# Mutational analysis of an antibody Fv against a Lactobacillus PqqD family protein

The target is a PqqD family protein from Lactobacillus.

Target sequence: MNFNSKLIKNPMYKIRSFNDQKYLFSSTKAYKINQTAAFVWDELSKSPTYDKLYTALIEEYKNTDQKILRDDLEALINTYIKIGAVMALGD

Starting heavy (HC) and light (LC) variable domains, each numbered sequentially: VH: QVQLVQSGAEVKKPGASVKVSCKASGYTFTNYFMGWFRQAPGQGLEWIGDIDPEDGDTNYNEIFKGKATMTADTSTNTAYMELSSLRSEDTAVYYCSRRKYGLTFKYWGQGTLVTVSS VL: DIQMTQRPDSLSASVGDRVTMSCKSSQSLRISGENVNLLTWYQQKPGQPPKLLIYWASRRASGVPDRFSGSGSGTDFTFTISSLQPEDIATYYCQNTYTEIITFGQGTKVEIK

In silico complex, binder last:
């Protein structure tokens, strides 16, 4: 992953909650997401680089091992890219 | 190198079924959606649908719902698309293609000609 | 569904000519607040699968010659071959990449005079 690439959300994806479960909705599907995924999705509204997004994640989750946060963030962003929810502008 | 190798040409009678395969290599099969497309002789491209090989989740063009069934076998890195109740207007070249850059399709199989004739 | 309309249906030009064609979408493909448009151009030579040329309206895929370019924004897009070569005989397709319901233009067939 290019850590300096700008990450942009696809505007067709939106977060909604049903019965205390958060979902990321596309035009055709709903993806179950957890609180961390939802936090990252909100931060993506700023069109950050990966490094800026990681910094925001560390600040939010100060009591979690930074290696775990880095690994989880990388997996999450790769999933968002795979499903078409996020685009990396340097890829 | 990314490669998508499709099964060979098929000749079928109306009412039969056909199952086209697309064997992927050179990348992690479960990391990318696979799309399926149709092109009738002398015509443009038509999207059939796509599949996430990781969990089998699919998107279908409404026209092909009930007509096409997409599956993926992660043990053989092979995607499949089956057409049922074939008619002569199903005669076409069928392509598989792997997504990249969002919903763009970068790597394409060589195509599989399916001929439906009585 | 987003309808994609290409013009012209076909064209003939000489080797070395500048060739342009258009693609119109029934709704905007632009990401608001960003200069990114979710439209793709493919080349398809006779008897071959499509080949990706341009993604996000203006970005050239790896290995694609510089003579191929894309421009436009919103609903109106242009694909250009700056100096037509004999190997550019093909049909060119635009594709909506804004929604998960994939749609293509009808194609523009390019021939050499």
């Amino acid at each position: 992953m290019n850590f300096n690439s700008k990450l942009i959300k696809n505007p067709m994806y939106k977060i909604r909650s049903f019965n205390d479960q958060k979902y990321l909705f596309s035009s055709t599907k709903a993806y179950k997401i957890n609180q961390t995924a939802a936090f990252v999705w909100d931060e993506l509204s700023k069109s950050p680089t990966y490094d800026k997004l990681y910094t925001a994640l560390i600040e939010e989750y100060k009591n979690t091992d930074q290696k775990i946060l880095r690994d989880d963030l990388e997996a999450l962003i790769n999933t968002y890219i795979k499903i078409g929810a996020v685009m990396a502008l340097g890829d | 190198q990314v490669q998508l190798v499709q099964s060979g040409a098929e000749v079928k009678k109306p009412g039969a079924s056909v199952k086209v395969s697309c064997k992927a290599s050179g990348y992690t099969f479960t990391n990318y959606f696979m799309g399926w497309f149709r092109q009738a002789p002398g015509q443009g491209l038509e999207w059939i649908g796509d599949i996430d090989p990781e969990d089998g989740d699919t998107n279908y063009n409404e026209i092909f719902k009930g007509k096409a069934t997409m599956t993926a076998d992660t043990s053989t890195n092979t995607a499949y698309m089956e057409l049922s109740s074939l008619r002569s207007e199903d005669t076409a070249v069928y392509y598989c293609s792997r997504r990249k850059y969002g919903l763009t399709f970068k790597y394409w199989g060589q195509g599989t000609l399916v001929t439906v004739s009585s | 569904d987003i309808q994609m309309t290409q013009r012209p249906d076909s064209l003939s030009a000489s080797v070395g000519d500048r060739v342009t064609m258009s693609c119109k979408s029934s709704q905007s493909l632009r990401i608001s607040g960003e200069n990114v448009n979710l439209l793709t151009w493919y080349q398809q030579k006779p008897g071959q699968p499509p080949k990706l040329l341009i993604y996000w309206a203006s970005r050239r895929a790896s290995g694609v010659p510089d003579r191929f370019s894309g421009s436009g924004s919103g609903t109106d897009f242009t694909f250009t071959i700056s100096s037509l070569q004999p190997e550019d005989i093909a049909t060119y397709y635009c594709q909506n990449t804004y929604t998960e319901i994939i749609t293509f233009g009808q194609g523009t067939k390019v021939e050499i005079k």

All structures and binding effects described here are predicted by computation rather than measured.

## 1. Lysine in place of LC Arg59

LC Arg59, in CDR-L2, only grazes target Leu89. With lysine in its place, predicted binding is essentially unchanged, and the starting design remains the parent sequence. The lysine brushes target Gly90 instead, so the mutation appears to trade one marginal contact for another at the same charge.

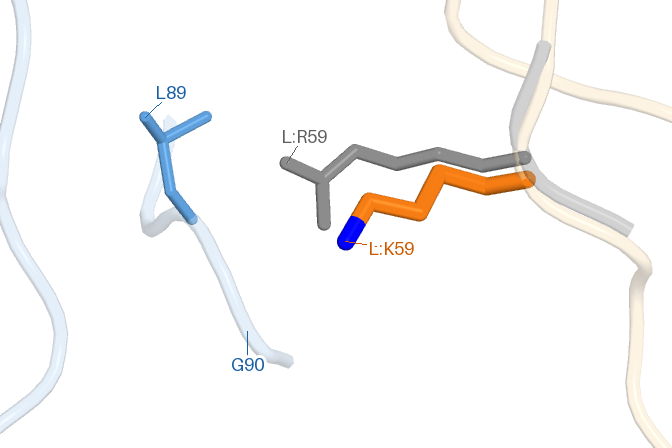
Lysine (orange) in place of LC Arg59 (gray), with target Leu89 and Gly90 (blue). These views use one predicted model apiece and draw its polar contacts as dashes; the text follows the consensus of the predictions, so the two can differ.

## 2. Phenylalanine in place of LC Leu38

LC Leu38, in CDR-L1, rests against target Met87. Phenylalanine in its place is expected to reduce affinity and is not kept. The mutant cannot be placed reliably on the target, so its contacts offer no explanation.

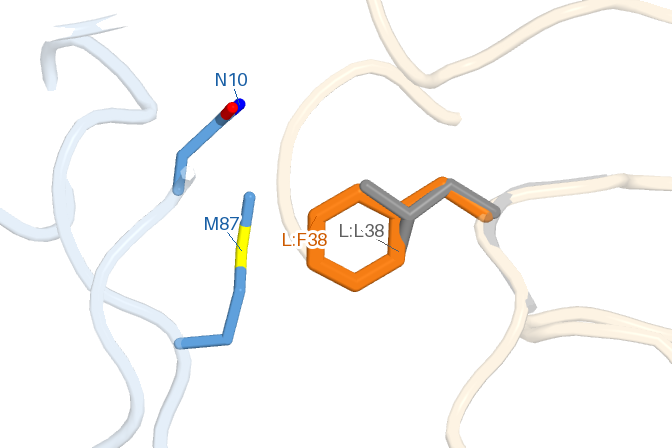
Phenylalanine in place of LC Leu38, with target Asn10 and Met87.

## 3. Aspartate in place of LC Glu100

This mutation shortens LC Glu100, a CDR-L3 residue that hydrogen-bonds to target Tyr13, Ser26 and Thr28, and to the Thr28 backbone. Aspartate is predicted to boost binding and enters the parent sequence.

It gives up target Tyr13 but still bonds to Ser26 and Thr28, and packs against the latter. Elsewhere, LC Arg59 gains a hydrogen bond to the backbone of target Leu89. A shorter, less flexible side chain may present its carboxylate to the serine and threonine hydroxyls at lower cost.

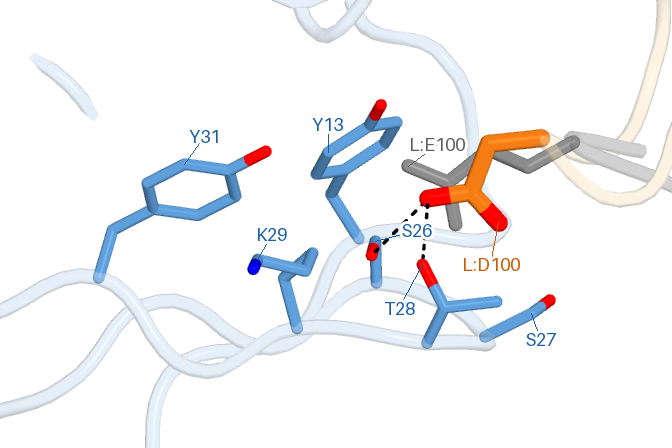
Aspartate in place of LC Glu100, with target Tyr13, Ser26, Ser27 and Thr28.

## 4. Lysine in place of HC Gly102

HC Gly102, in CDR-H3, makes only glancing contact with target Gly84. Lysine here is disfavored by the calculation, and glycine stays.

The lysine hydrogen-bonds to the backbone of target Asp91, while HC Arg99 gains a bond to the backbone of target Ile83 and HC Tyr101 meets target Ile81. However, LC Val36 loses target Ile8 and LC Trp56 loses target Ala88. The new contacts may not repay the disturbed light-chain packing or the loss of glycine's backbone freedom.

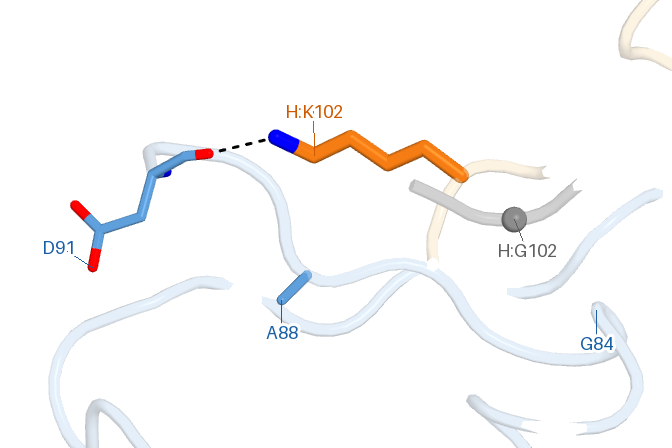
Lysine in place of HC Gly102, with target Gly84, Ala88 and Asp91.

## 5. Asparagine in place of LC Leu38

Asparagine puts a polar group where LC Leu38 meets target Met87. Predicted binding is reduced, and the parent sequence is retained.

The new side chain only skims target Asn10 and Met87. LC Ile101 gains contact with target Ser27, but LC Val36 parts from target Ile8 and LC Arg59 loses its hydrogen bond. An amide is probably a poorer partner than leucine for the nonpolar methionine.

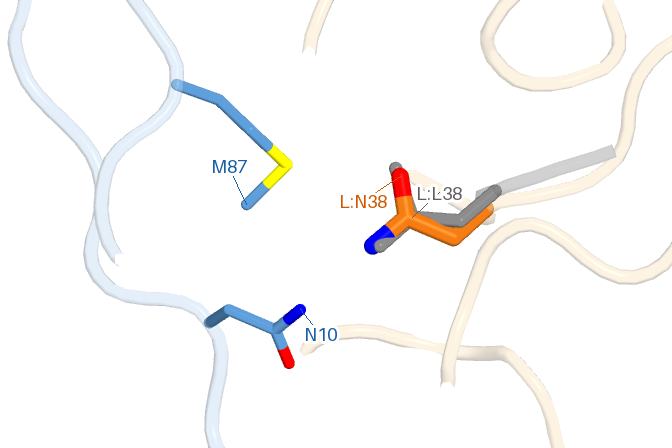
Asparagine in place of LC Leu38, with target Asn10 and Met87.

## 6. Tyrosine in place of HC Gly102

This mutant adds an aromatic ring at HC Gly102, which lies just within reach of target Gly84. The mutation is predicted to be harmful and is set aside.

Tyrosine packs against target Met87, and LC Ile101 against target Ser27. LC Arg59 loses its hydrogen bond and, as with lysine, LC Trp56 loses target Ala88. Two chemically different large residues faring alike suggests that the position needs glycine's small size or flexibility.

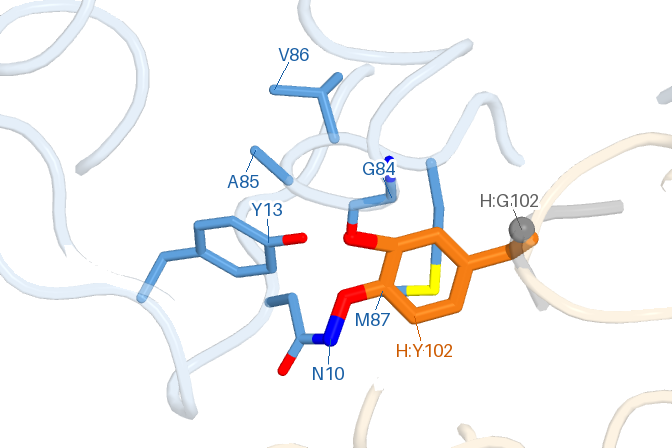
Tyrosine in place of HC Gly102, with target Asn10, Tyr13, Gly84 and Met87.

## 7. Glycine in place of HC Asp57

HC Asp57, in CDR-H2, lies against target Lys29 and forms a salt bridge with it. Glycine in its place is predicted to be harmless but offers no gain, so aspartate stays.

Glycine scarcely reaches the lysine, and the HC Thr58 backbone loses its bond to that residue. The contacts of LC Trp56 with target Ala88 and LC Arg59 with target Leu89 also disappear. The salt bridge seems to contribute little overall, perhaps because water competes for both charges.

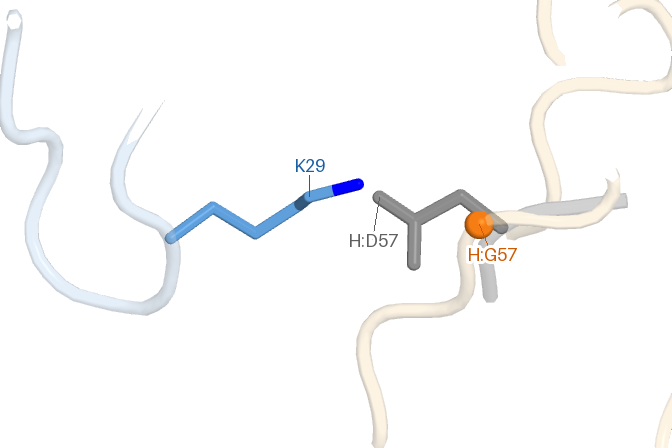
Glycine in place of HC Asp57, with target Lys29.

## 8. Threonine in place of HC Asn59

HC Asn59, in CDR-H2, touches and hydrogen-bonds to target Thr28. Threonine here is expected to enhance affinity, and it joins LC Asp100 in the parent sequence.

The threonine still packs against target Thr28 but directs its hydrogen bond to target Lys29. Carrying both a methyl and a hydroxyl group plausibly lets this compact residue serve both neighbors.

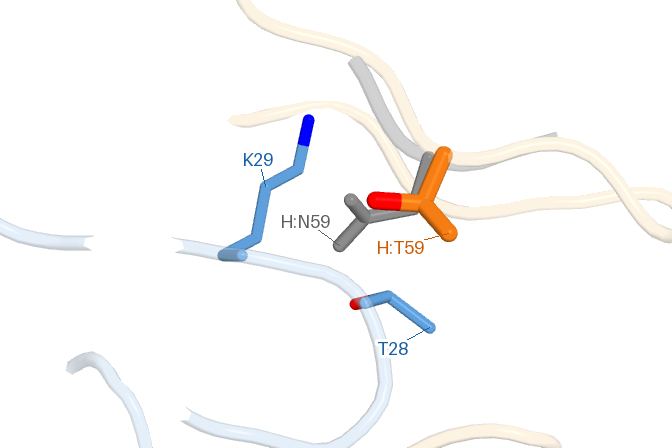
Threonine in place of HC Asn59, with target Thr28 and Lys29.

## 9. Serine in place of LC Leu38

This mutant has a small polar residue where LC Leu38 contacts target Met87. Serine is predicted to diminish binding and is not carried forward. It hardly reaches the methionine and no other contacts change, which points to lost nonpolar packing as the cause.

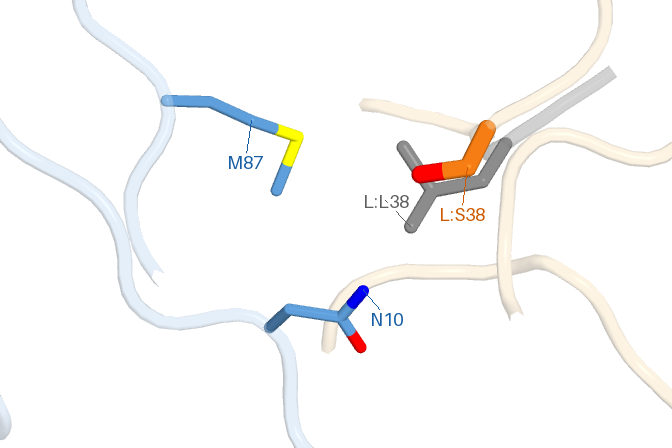
Serine in place of LC Leu38, with target Asn10 and Met87.

## 10. Isoleucine in place of LC Leu38

Here LC Leu38, the partner of target Met87, is exchanged for its isomer. Predicted binding is sharply reduced, and leucine stays.

Isoleucine still packs against the methionine, but HC Thr59 loses its bond to target Lys29 and LC Asp100 loses contact with target Met12. Branching nearer the backbone may shift the loop and the seating of the Fv, although the contacts do not fully explain so large an effect.

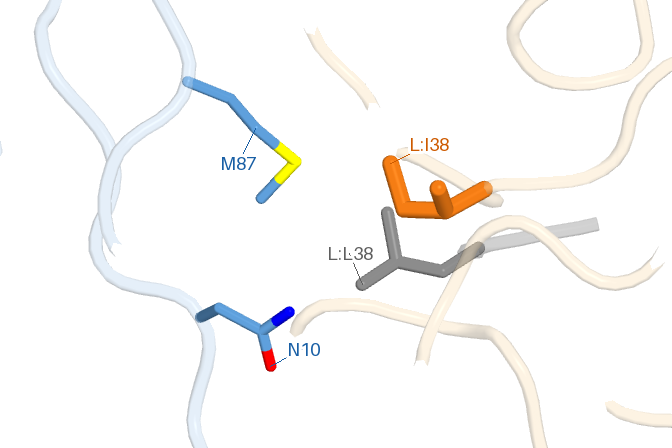
Isoleucine in place of LC Leu38, with target Asn10 and Met87.

## 11. Valine in place of LC Ile31

LC Ile31, in CDR-L1, sits against target Ile8, Pro11 and Met87. Valine, one carbon smaller, is favored by the calculation and becomes part of the parent sequence.

Of those contacts it keeps only target Pro11, while LC Leu38 gains packing against target Asn10. Trimming the side chain may let the loop settle more comfortably on the target.

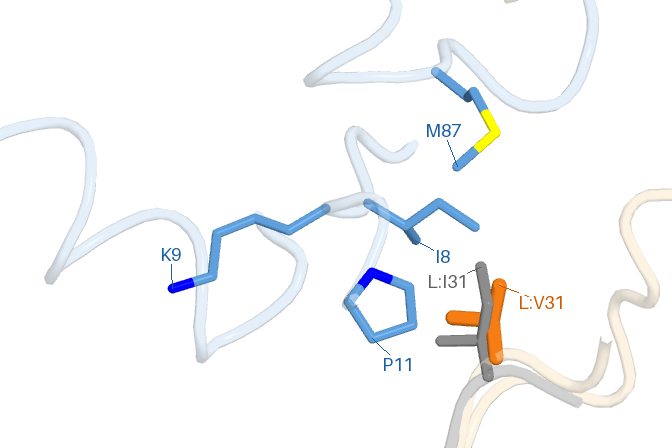
Valine in place of LC Ile31, with target Ile8, Pro11 and Met87.

## 12. Proline in place of LC Val31

LC Val31 leans on target Pro11. Proline in its place is strongly disfavored by the calculation, so valine is retained.

The local contact survives, but LC Val36 loses target Leu89, LC Leu38 loses target Asn10, and LC Asp100 loses target Met12. Proline restricts the backbone and lacks an amide hydrogen, so it probably distorts CDR-L1 and displaces neighboring residues.

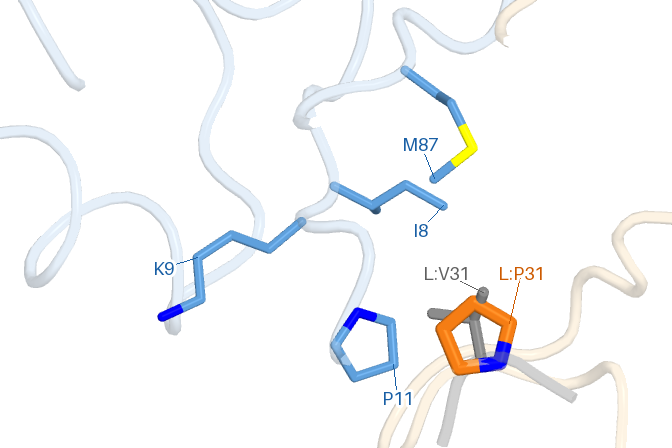
Proline in place of LC Val31, with target Ile8, Pro11 and Met87.

## 13. Leucine in place of HC Phe33

HC Phe33, in CDR-H1, lies against target Lys82 and Ile83. Leucine leaves predicted binding about the same, and the parent sequence stands.

It keeps only the contact with target Lys82. LC Thr99 gains target Met12, whereas LC Val36 loses target Leu89 and LC Leu38 loses target Asn10. A nonpolar side chain appears sufficient here, even without an aromatic ring.

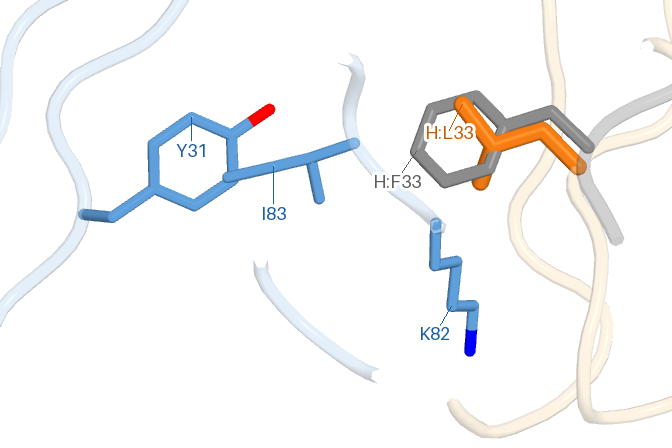
Leucine in place of HC Phe33, with target Tyr31, Lys82 and Ile83.

## 14. Glutamine in place of LC Glu34

LC Glu34, in CDR-L1, forms a salt bridge with target Lys6, touches target Ile8 and hydrogen-bonds to target Ser47. Glutamine is expected to have little effect on affinity and is not adopted. The amide keeps the same partners, with a hydrogen bond replacing the salt bridge, so reach and polarity seem to matter more than charge.

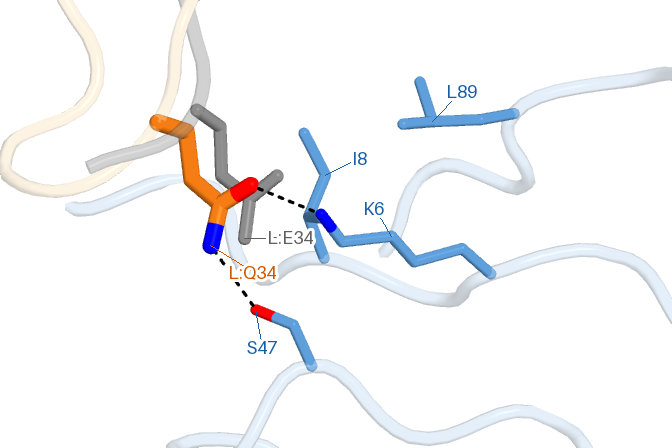
Glutamine in place of LC Glu34, with target Lys6, Ile8 and Ser47.

## 15. Phenylalanine in place of HC Asp52

HC Asp52, in CDR-H2, forms a salt bridge with target Lys82. Phenylalanine here is predicted to diminish binding greatly and is not kept.

The ring finds no stable target contact. Target Lys82 also loses its salt bridge with HC Glu54 and its bond to the HC Thr30 backbone, engaging HC Asn31 instead. HC Arg99 gains a bond to the backbone of target Ile83, and LC Leu38 loses target Asn10. A bulky, uncharged ring likely dismantles the acidic site that holds the lysine.

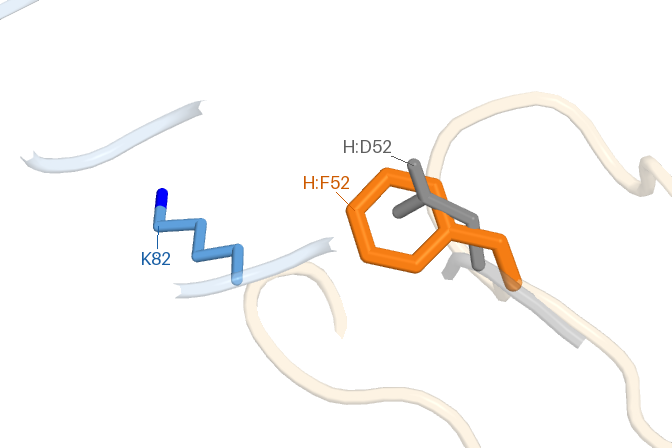
Phenylalanine in place of HC Asp52, with target Lys82.

## Final design and target preferences

The best design has aspartate in place of LC Glu100, threonine in place of HC Asn59 and valine in place of LC Ile31. Its predicted binding is much improved over the start, and its interface is modelled with confidence.

Final sequence: VH: QVQLVQSGAEVKKPGASVKVSCKASGYTFTNYFMGWFRQAPGQGLEWIGDIDPEDGDTTYNEIFKGKATMTADTSTNTAYMELSSLRSEDTAVYYCSRRKYGLTFKYWGQGTLVTVSS VL: DIQMTQRPDSLSASVGDRVTMSCKSSQSLRVSGENVNLLTWYQQKPGQPPKLLIYWASRRASGVPDRFSGSGSGTDFTFTISSLQPEDIATYYCQNTYTDIITFGQGTKVEIK

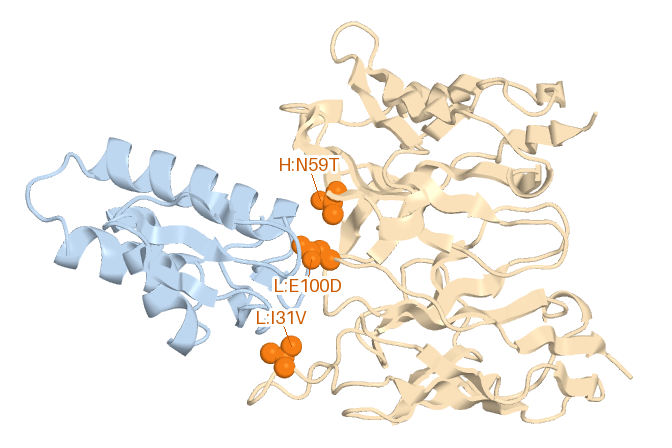
The final complex, with the target in pale blue, the binder in pale orange and the mutated side chains as orange spheres.

On the heavy chain, the predictions favor an acidic site for target Lys82, formed by HC Asp52 and Glu54 with the HC Thr30 backbone and flanked by a nonpolar residue at HC 33. They prefer threonine at HC 59, beside target Thr28 and Lys29, and glycine at HC 102.

On the light chain, they favor a short carboxylate at LC 100 for target Ser26 to Thr28, a small nonpolar valine at LC 31 for target Pro11, and leucine at LC 38 for target Met87. LC Val36, Trp56, Tyr98 and Ile101 supply further modelled packing but are untested.

Charge appears dispensable at HC 57 and LC 34, each tested singly. The calculations argue against a bulky nonpolar residue at HC 52, large side chains at HC 102, proline at LC 31, and polar, aromatic or beta-branched replacements for LC Leu38.